# Mutating a nanobody against a Thoeris anti-defense 2-like protein

The site posed a mixed chemical problem. Its strands and loops placed exposed hydrophobic side chains beside arginines, glutamates and a lysine, so a binder had to cover greasy patches without burying charges of either sign unpaired. The target was a Thoeris anti-defense 2-like domain-containing protein, and the binder was a 121-residue nanobody.

Target sequence: MNYGQAIEGMKRGGAARRTVGSLVRIVERGTPLEYIEIVEAGVGRKPYVPTVADQLAEDWQIAQAPVKVVAA

Starting nanobody: QVQLVESGGGLVQAGGSLRLSCTASGYTGIFTAMAWYRQAPGKERELVAAINIFGRTNYADSVKGRFTISRDNTKNTVSLQMDSLKPEDTAVYYCNARALPPYSTEYYNFWGQGTQVTVSS

Computed backbone of the complex, before any changes:
């Protein structure tokens, strides 16, 4: 799927990744504080800043693991 | 052991200012949000201000324009600058930090012990 489809999948509670890439997900979802994070091996978690390559990529896929909302 | 330590509370006259500070220790990950809550006697704990790692903020309507939250991610410190204080701001102020461990589906919430702010008229 493309980058836009990956974003829509994450809005539905999924996490996303490229075929070779780190896991990306929306955190603080449903609050004014929401942002996208990336989980990188050896670095840990940080705010996600997409590259042009990420934005133009078509190898995005949605992981099936749910992420609970903070208030729930 | 995650520990949040507040400082900067006290007694101040109406119209005055205070700066609260909170430092989190014992957590090796990233807090998705840090916040200040307050609780006055006989009332429920309420959000005052919150800030994420990008610096996006959320304020209670009652404090907008008077309070400013800021965060130092390298020290895991959150601060609340409180200006134009009113007697209605009198409460115990609590530091809060939220974390979502890697691949976790559940957030952890960490709370400080609270610091008293008293605004006299």
């Amino acid at each position: 799927m493309n980058y836009g489809q990956a974003i829509e999948g994450m809005k539905r509670g999924g996490a996303a990744r490229r075929t070779v890439g780190s896991l990306v997900r929306i955190v603080e979802r449903g609050t004014p504080l929401e942002y996208i994070e990336i989980v990188e091996a050896g670095v840990g978690r940080k705010p996600y800043v997409p590259t042009v390559a990420d934005q133009l990529a078509e190898d995005w896929q949605i992981a099936q693991a749910p992420v609970k909302v903070v208030a729930a | 052991q995650v520990q949040l330590v507040e400082s900067g509370g006290g007694l101040v006259q109406a119209g005055g200012s205070l700066r609260l500070s909170c430092t989190a220790s014992g957590y090796t990950g990233i807090f998705t949000a840090m916040a200040w809550y307050r609780q006055a006697p006989g009332k429920e704990r309420e959000l005052v201000a919150a800030i994420n790692i990008f610096g996006r903020t959320n304020y209670a309507d009652s404090v907008k324009g008077r309070f400013t939250i800021s965060r130092d991610n390298t020290k895991n410190t959150v601060s609340l600058q409180m200006d134009s204080l009113k007697p209605e701001d009198t409460a115990v102020y609590y530091c809060n930090a939220r974390a979502l461990p890697p691949y976790s589906t559940e957030y952890y919430n960490f709370w400080g012990q609270g610091t008293q702010v008293t605004v006299s008229s």

All structures and binding effects came from computational prediction, and none was measured. Numbering is sequential along each chain and follows no antibody scheme.

At the start, the nanobody's first binding loop, CDR1, lay against target Val27, Glu28 and Tyr35. CDR2 covered target Pro32 to Tyr35 and Pro47, while CDR3 reached target Arg25, Glu28, Arg45 and the C-terminal tail. Each mutant was made from the best design so far, called the template.

## Mutant 1: Thr57Ala

The predicted binding change for Thr57Ala was negligible. This CDR2 position only grazed target Leu33 with either side chain, so the threonine probably contributed little. The template was unchanged.

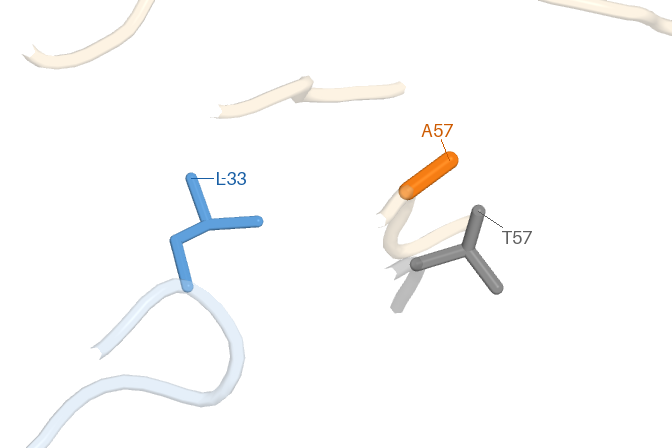
Thr57Ala beside target Leu33, with the old side chain in gray, the new one in orange and target residues in blue. The close-ups each come from a single predicted structure, whose polar contacts are dashed; the discussion ignores those that don't recur across predictions.

## Mutant 2: Ser104Pro

Ser104Pro was introduced into CDR3, and predicted binding declined. The serine's backbone had hydrogen-bonded to target Arg25, whereas the mutant could not be placed reliably. Proline restricts the backbone and may have disfavored the loop shape behind that bond. It was not kept.

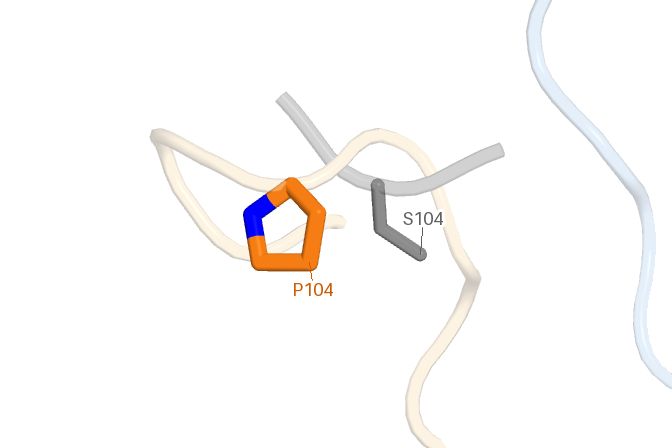
Close-up of Ser104Pro, with no target residue near enough to be drawn.

## Mutant 3: Tyr107Met

Following Tyr107Met, the complex was predicted to be more stable. The CDR3 tyrosine had rested on target Val70 and hydrogen-bonded to the backbone of target Glu28. Methionine lay against target Val69, and its backbone paired with those of target Lys68 and Val70. This strand-like pairing plausibly outweighed the loss of binder Thr32's hydrogen bond to target Glu28. The mutant became the template.

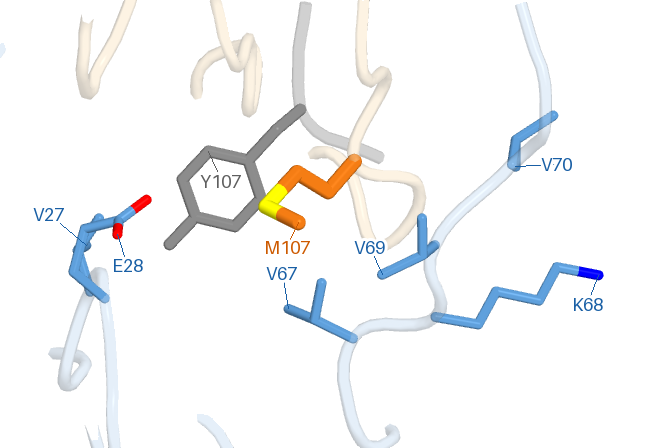
Tyr107Met with target Val27, Glu28 and Val67 to Val70.

## Mutant 4: Ala33Ile, Asn52Ser, Tyr103Trp

Our model suggested that Ala33Ile, Asn52Ser and Tyr103Trp together hindered recognition of the target. Ile33 in CDR1 added contact with target Leu33, and Trp103 in CDR3 with target Ala41. In CDR2, however, the shorter Ser52 lost asparagine's hydrogen bond to the target Leu33 backbone, and neighboring packing loosened. That loss was a possible cause, though it was not isolated. All three were dropped.

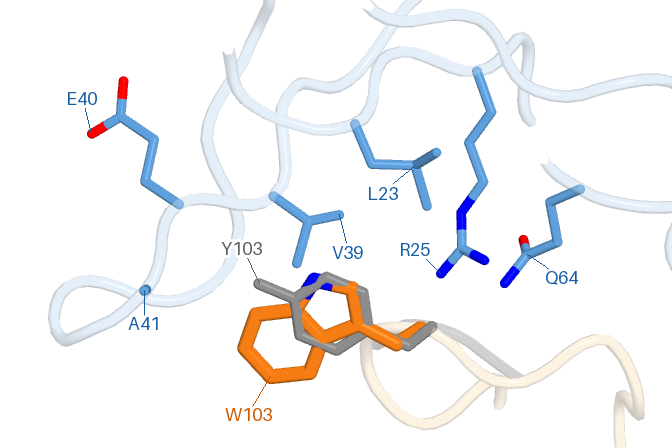
Tyr103Trp among target Leu23, Val39, Ala41 and Gln64.

## Mutant 5: Ile51Asn, Phe54Thr, Arg56Asn

For Ile51Asn, Phe54Thr and Arg56Asn, the computed change in binding was a decrease. Within CDR2, Phe54 had covered target Tyr35, Lys46 and Pro47, while Ile51 and Arg56 only skimmed the loop around target Leu33. No dependable pose emerged, so the cost of trading hydrophobic side chains for polar ones remained a conjecture. The template stood.

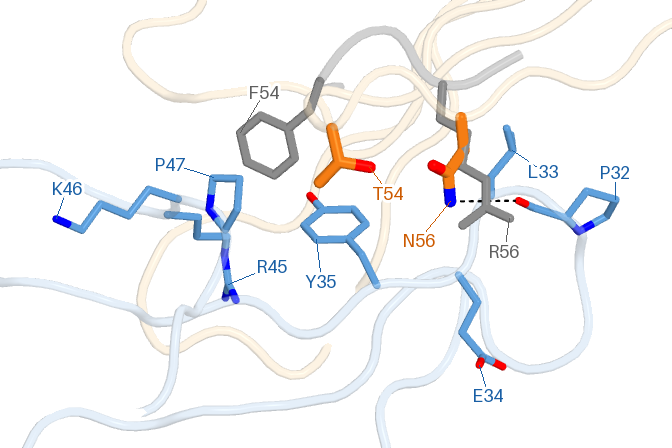
Phe54Thr and Arg56Asn with target Pro32 to Tyr35 and Arg45 to Pro47.

## Mutant 6: Ile53Leu

The binder received Ile53Leu, with essentially no change in predicted binding. In CDR2, leucine kept isoleucine's contact with target Arg45 but lost that with target Tyr35, suggesting some tolerance for side-chain shape here. It was not carried forward.

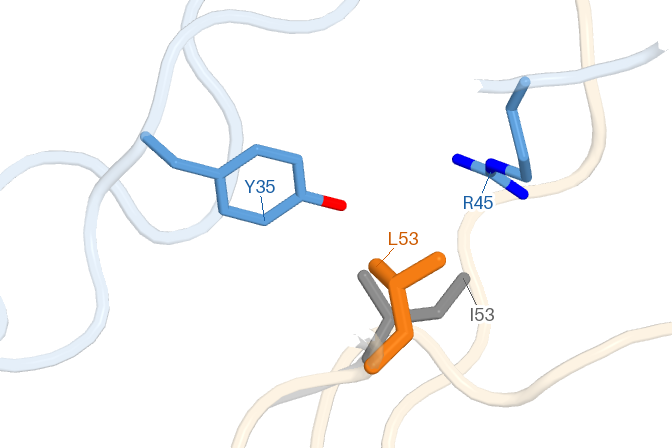
Ile53Leu near target Tyr35 and Arg45.

## Mutant 7: Arg56Val, Tyr103Asn, Thr105Glu

After Arg56Val, Tyr103Asn and Thr105Glu, the modelled complex was less stable. Binder position 56 stayed marginal, and Glu105 gained a hydrogen bond to the backbone of target Ala65. However, Asn103 lacked tyrosine's contact with target Val39, and binder Glu106 came off target Lys68. Lost packing may have outweighed the new bond, and the set was discarded.

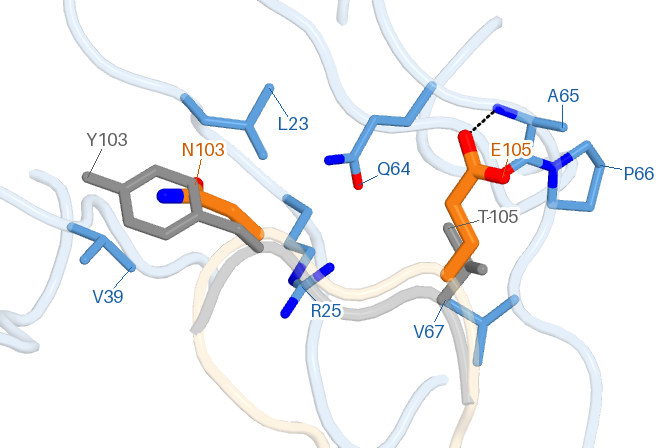
Thr105Glu and Tyr103Asn with target Leu23, Val39, Gln64 and Ala65.

## Mutant 8: Ala99Asp

The model indicated that Ala99Asp left recognition about the same. This CDR3 alanine had no persistent contact, whereas aspartate formed a salt bridge with target Arg45. Losses elsewhere, including binder Asn52's hydrogen bond to target Leu33, may have cancelled the gain. The template kept alanine.

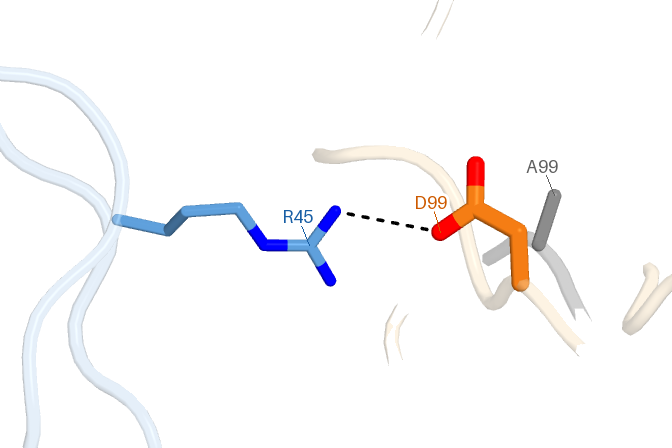
Ala99Asp beside target Arg45.

## Mutant 9: Leu100Tyr

The predicted effect of Leu100Tyr was a large decrease in binding. The CDR3 leucine had nestled among target Arg25, Val27 and Val67, its backbone hydrogen-bonded to target Arg45. The mutant had no trustworthy pose. Perhaps this arrangement of the loop could not accommodate a longer, hydroxyl-tipped ring. Leucine stayed.

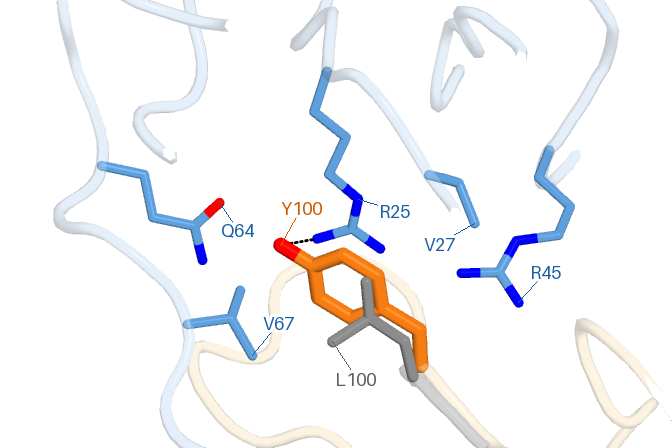
Leu100Tyr with target Arg25, Val27, Arg45 and Val67.

## Mutant 10: Ile30Pro, Phe54Ile, Tyr103Ser

Ile30Pro, Phe54Ile and Tyr103Ser were made together, one in each CDR, and predicted binding improved. Binder Pro30 only brushed target Arg45, as isoleucine had. Ile54 still covered target Tyr35 and Pro47, while Ser103 gave up tyrosine's contacts with target Leu23, Val39 and Gln64.

Elsewhere, binder Thr32, Ile53 and Leu100 gained packing against target Tyr35, Pro47 and Arg45, respectively. Smaller side chains may have let the loops settle better, but no single mutation could be credited. This mutant became the template.

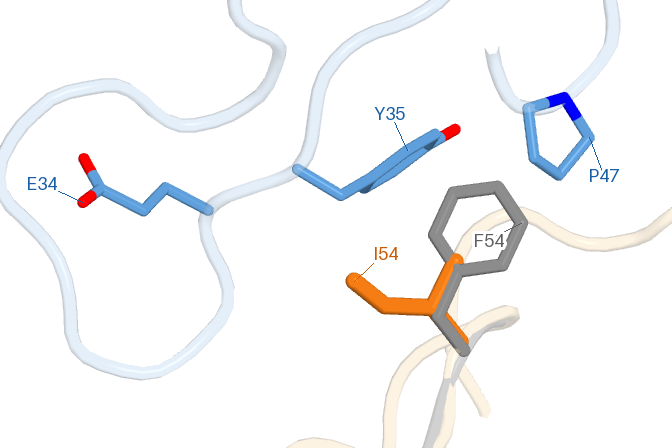
Phe54Ile with target Glu34, Tyr35 and Pro47, the earlier binder superposed on the mutant's pose.

## Mutant 11: Thr57Ala, Asn58Asp, Leu100Pro

With Thr57Ala, Asn58Asp and Leu100Pro, the complex was computed to be less stable. The mutated residues' contacts explained little: Ala57 stayed peripheral, Asp58 still met target Pro32 and Leu33, and Pro100 still met target Arg45. Binder Ser104 did lose a backbone hydrogen bond to that arginine, possibly because proline reshaped CDR3. None was retained.

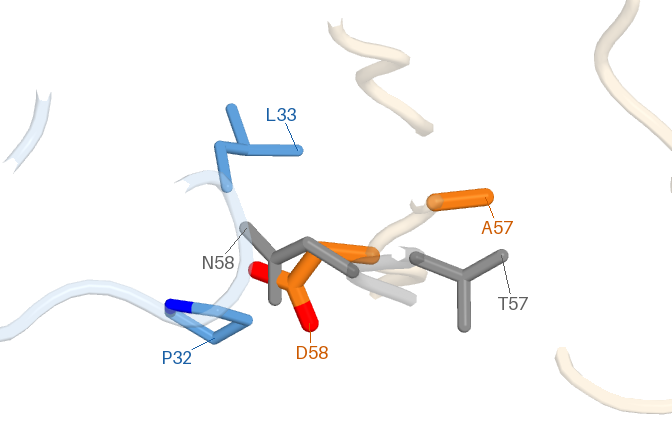
Asn58Asp and Thr57Ala beside target Pro32 and Leu33.

## Mutant 12: Ile51Leu, Asn58Ile, Ser103Asp

Our model suggested that Ile51Leu, Asn58Ile and Ser103Asp hardly affected recognition. Binder Ile58 lay on target Pro32 and Leu33 as asparagine had, and positions 51 and 103 lost only glancing contacts, which probably mattered little. The template remained in place.

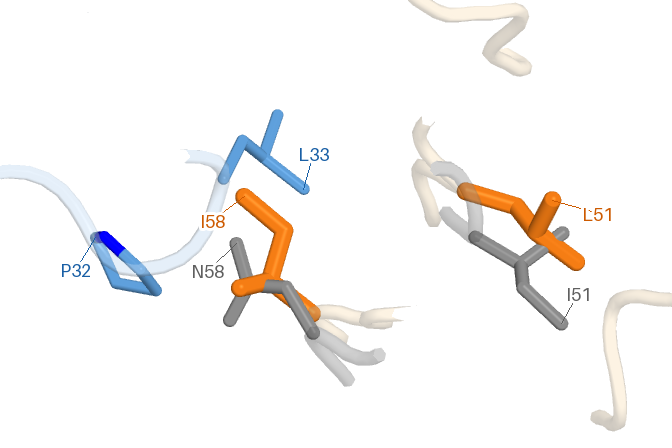
Asn58Ile and Ile51Leu with target Pro32 and Leu33.

## Mutant 13: Ala99Asp

On this template, the predicted binding change for Ala99Asp was an increase. Aspartate again formed a salt bridge with target Arg45 where alanine had made no lasting contact. This time the pose shifted: binder Pro30 settled against that arginine, and binder Thr32 and Ala33 regained their contacts with target Glu28.

Binder Leu100 and Ser104 let go of target Arg45, but the Asn52 bond lost in mutant 8 survived. The value of the charge pair therefore seemed to depend on the surrounding loops. The mutant became the template.

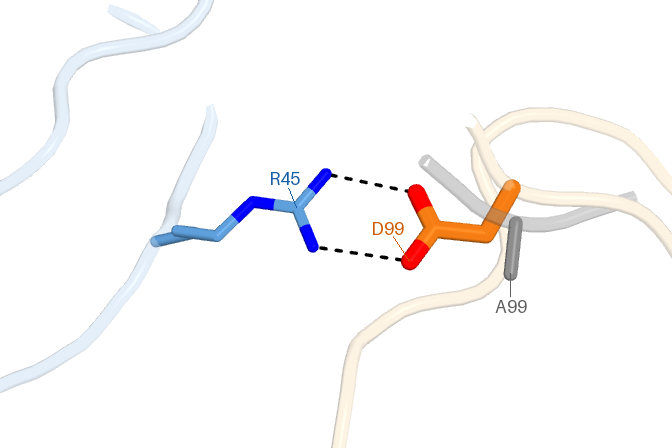
Ala99Asp and target Arg45, with the earlier binder superposed on the mutant's pose.

## Mutant 14: Leu100Phe

Leu100Phe was introduced, and predicted binding held level. Phenylalanine kept the backbone hydrogen bond to target Arg25, added another to target Arg45, and leaned on target Val27 and Glu28. Binder Thr32 and Ala33 lost their hold on that glutamate, so the ring apparently traded one set of contacts for another. It was not adopted.

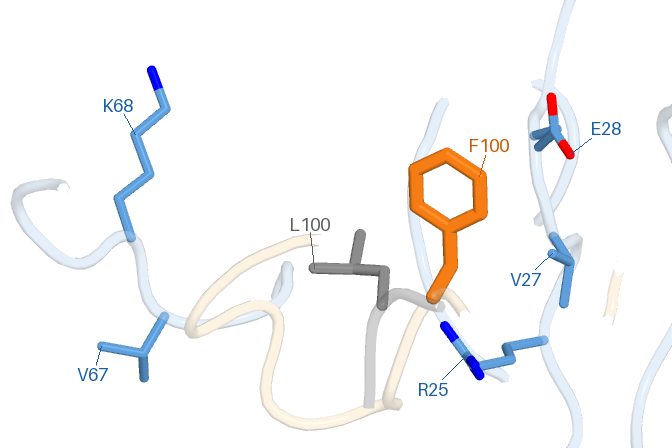
Leu100Phe among target Arg25, Val27, Glu28, Val67 and Lys68.

## Mutant 15: Pro30Ile, Ile54Tyr, Pro101Asn

Following Pro30Ile, Ile54Tyr and Pro101Asn, the modelled complex was far less stable. Binder Tyr54 still covered target Tyr35 and Pro47, but Ile30 only grazed target Arg45, and Asn101 remained marginal. The pose moved, separating binder Asn52 from target Tyr35 and breaking binder Leu100's backbone bond to target Arg25. Removing both prolines may have loosened the loops, though the larger ring could also have contributed. The template was retained.

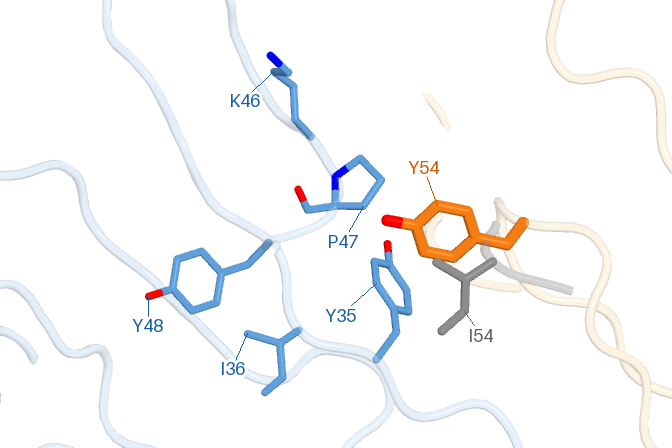
Ile54Tyr with target Tyr35, Ile36, Lys46, Pro47 and Tyr48.

## Mutant 16: Glu106Gly

According to the model, Glu106Gly did not appreciably affect recognition. Neither residue made steady contact from this CDR3 position, consistent with a side chain that was dispensable on this template. Glutamate was kept.

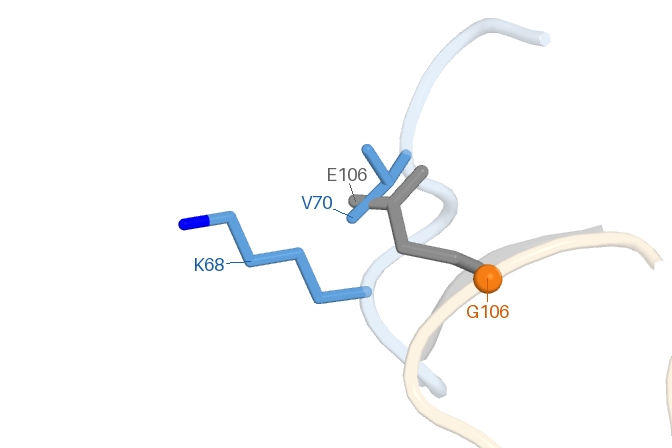
Glu106Gly near target Lys68 and Val70.

## Mutant 17: Arg98Val

The computed binding change for Arg98Val was a steep decrease. The CDR3 arginine had formed a salt bridge with target Glu28 and rested against target Ala72. The mutant could not be positioned with confidence, plausibly because a short, neutral valine could not pair with the glutamate. Arginine stayed.

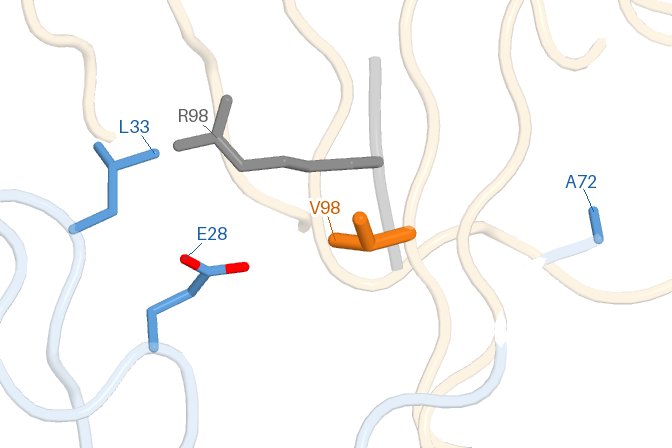
Arg98Val with target Glu28, Leu33 and Ala72.

## The resulting design

Mutant 13 was the best design overall, carrying Ile30Pro, Phe54Ile, Ala99Asp, Tyr103Ser and Tyr107Met. Its predicted binding was far better than that of the starting nanobody, although confidence in its interface was only moderate.

Final nanobody: QVQLVESGGGLVQAGGSLRLSCTASGYTGPFTAMAWYRQAPGKERELVAAINIIGRTNYADSVKGRFTISRDNTKNTVSLQMDSLKPEDTAVYYCNARDLPPSSTEMYNFWGQGTQVTVSS

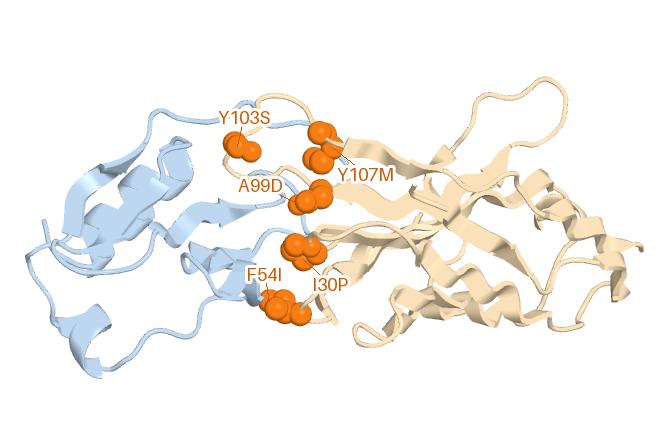
The whole final complex, with the target in pale blue, the binder in pale orange and side chains that differ from the start as orange spheres.

## What this target wants from a binder

The predictions favored adjacent, opposite charges in CDR3: Arg98 facing target Glu28, and Asp99 facing target Arg45. The aspartate helped only after the loops had changed elsewhere. CDR1 supported the same target residues, with Thr32 and Ala33 at the glutamate and Pro30 at the arginine.

In CDR2, the favored design laid hydrophobic Ile53 and Ile54 over the patch formed by target Tyr35 and Pro47, while Asn52 and Arg56 hydrogen-bonded to the neighboring target backbone. Methionine was preferred to tyrosine at binder position 107, although its pairing with the target tail did not persist in the final interface. A small serine sufficed at position 103, and alanine at 57 and glycine at 106 were tolerated.

The predictions argued against replacing binder Arg98 with a small hydrophobe, or placing proline at 104 or tyrosine at 100, where leucine or phenylalanine served. More tentatively, because these mutations came in groups, they disfavored shortening Asn52, making CDR2's hydrophobic residues polar, and removing Pro30 and Pro101.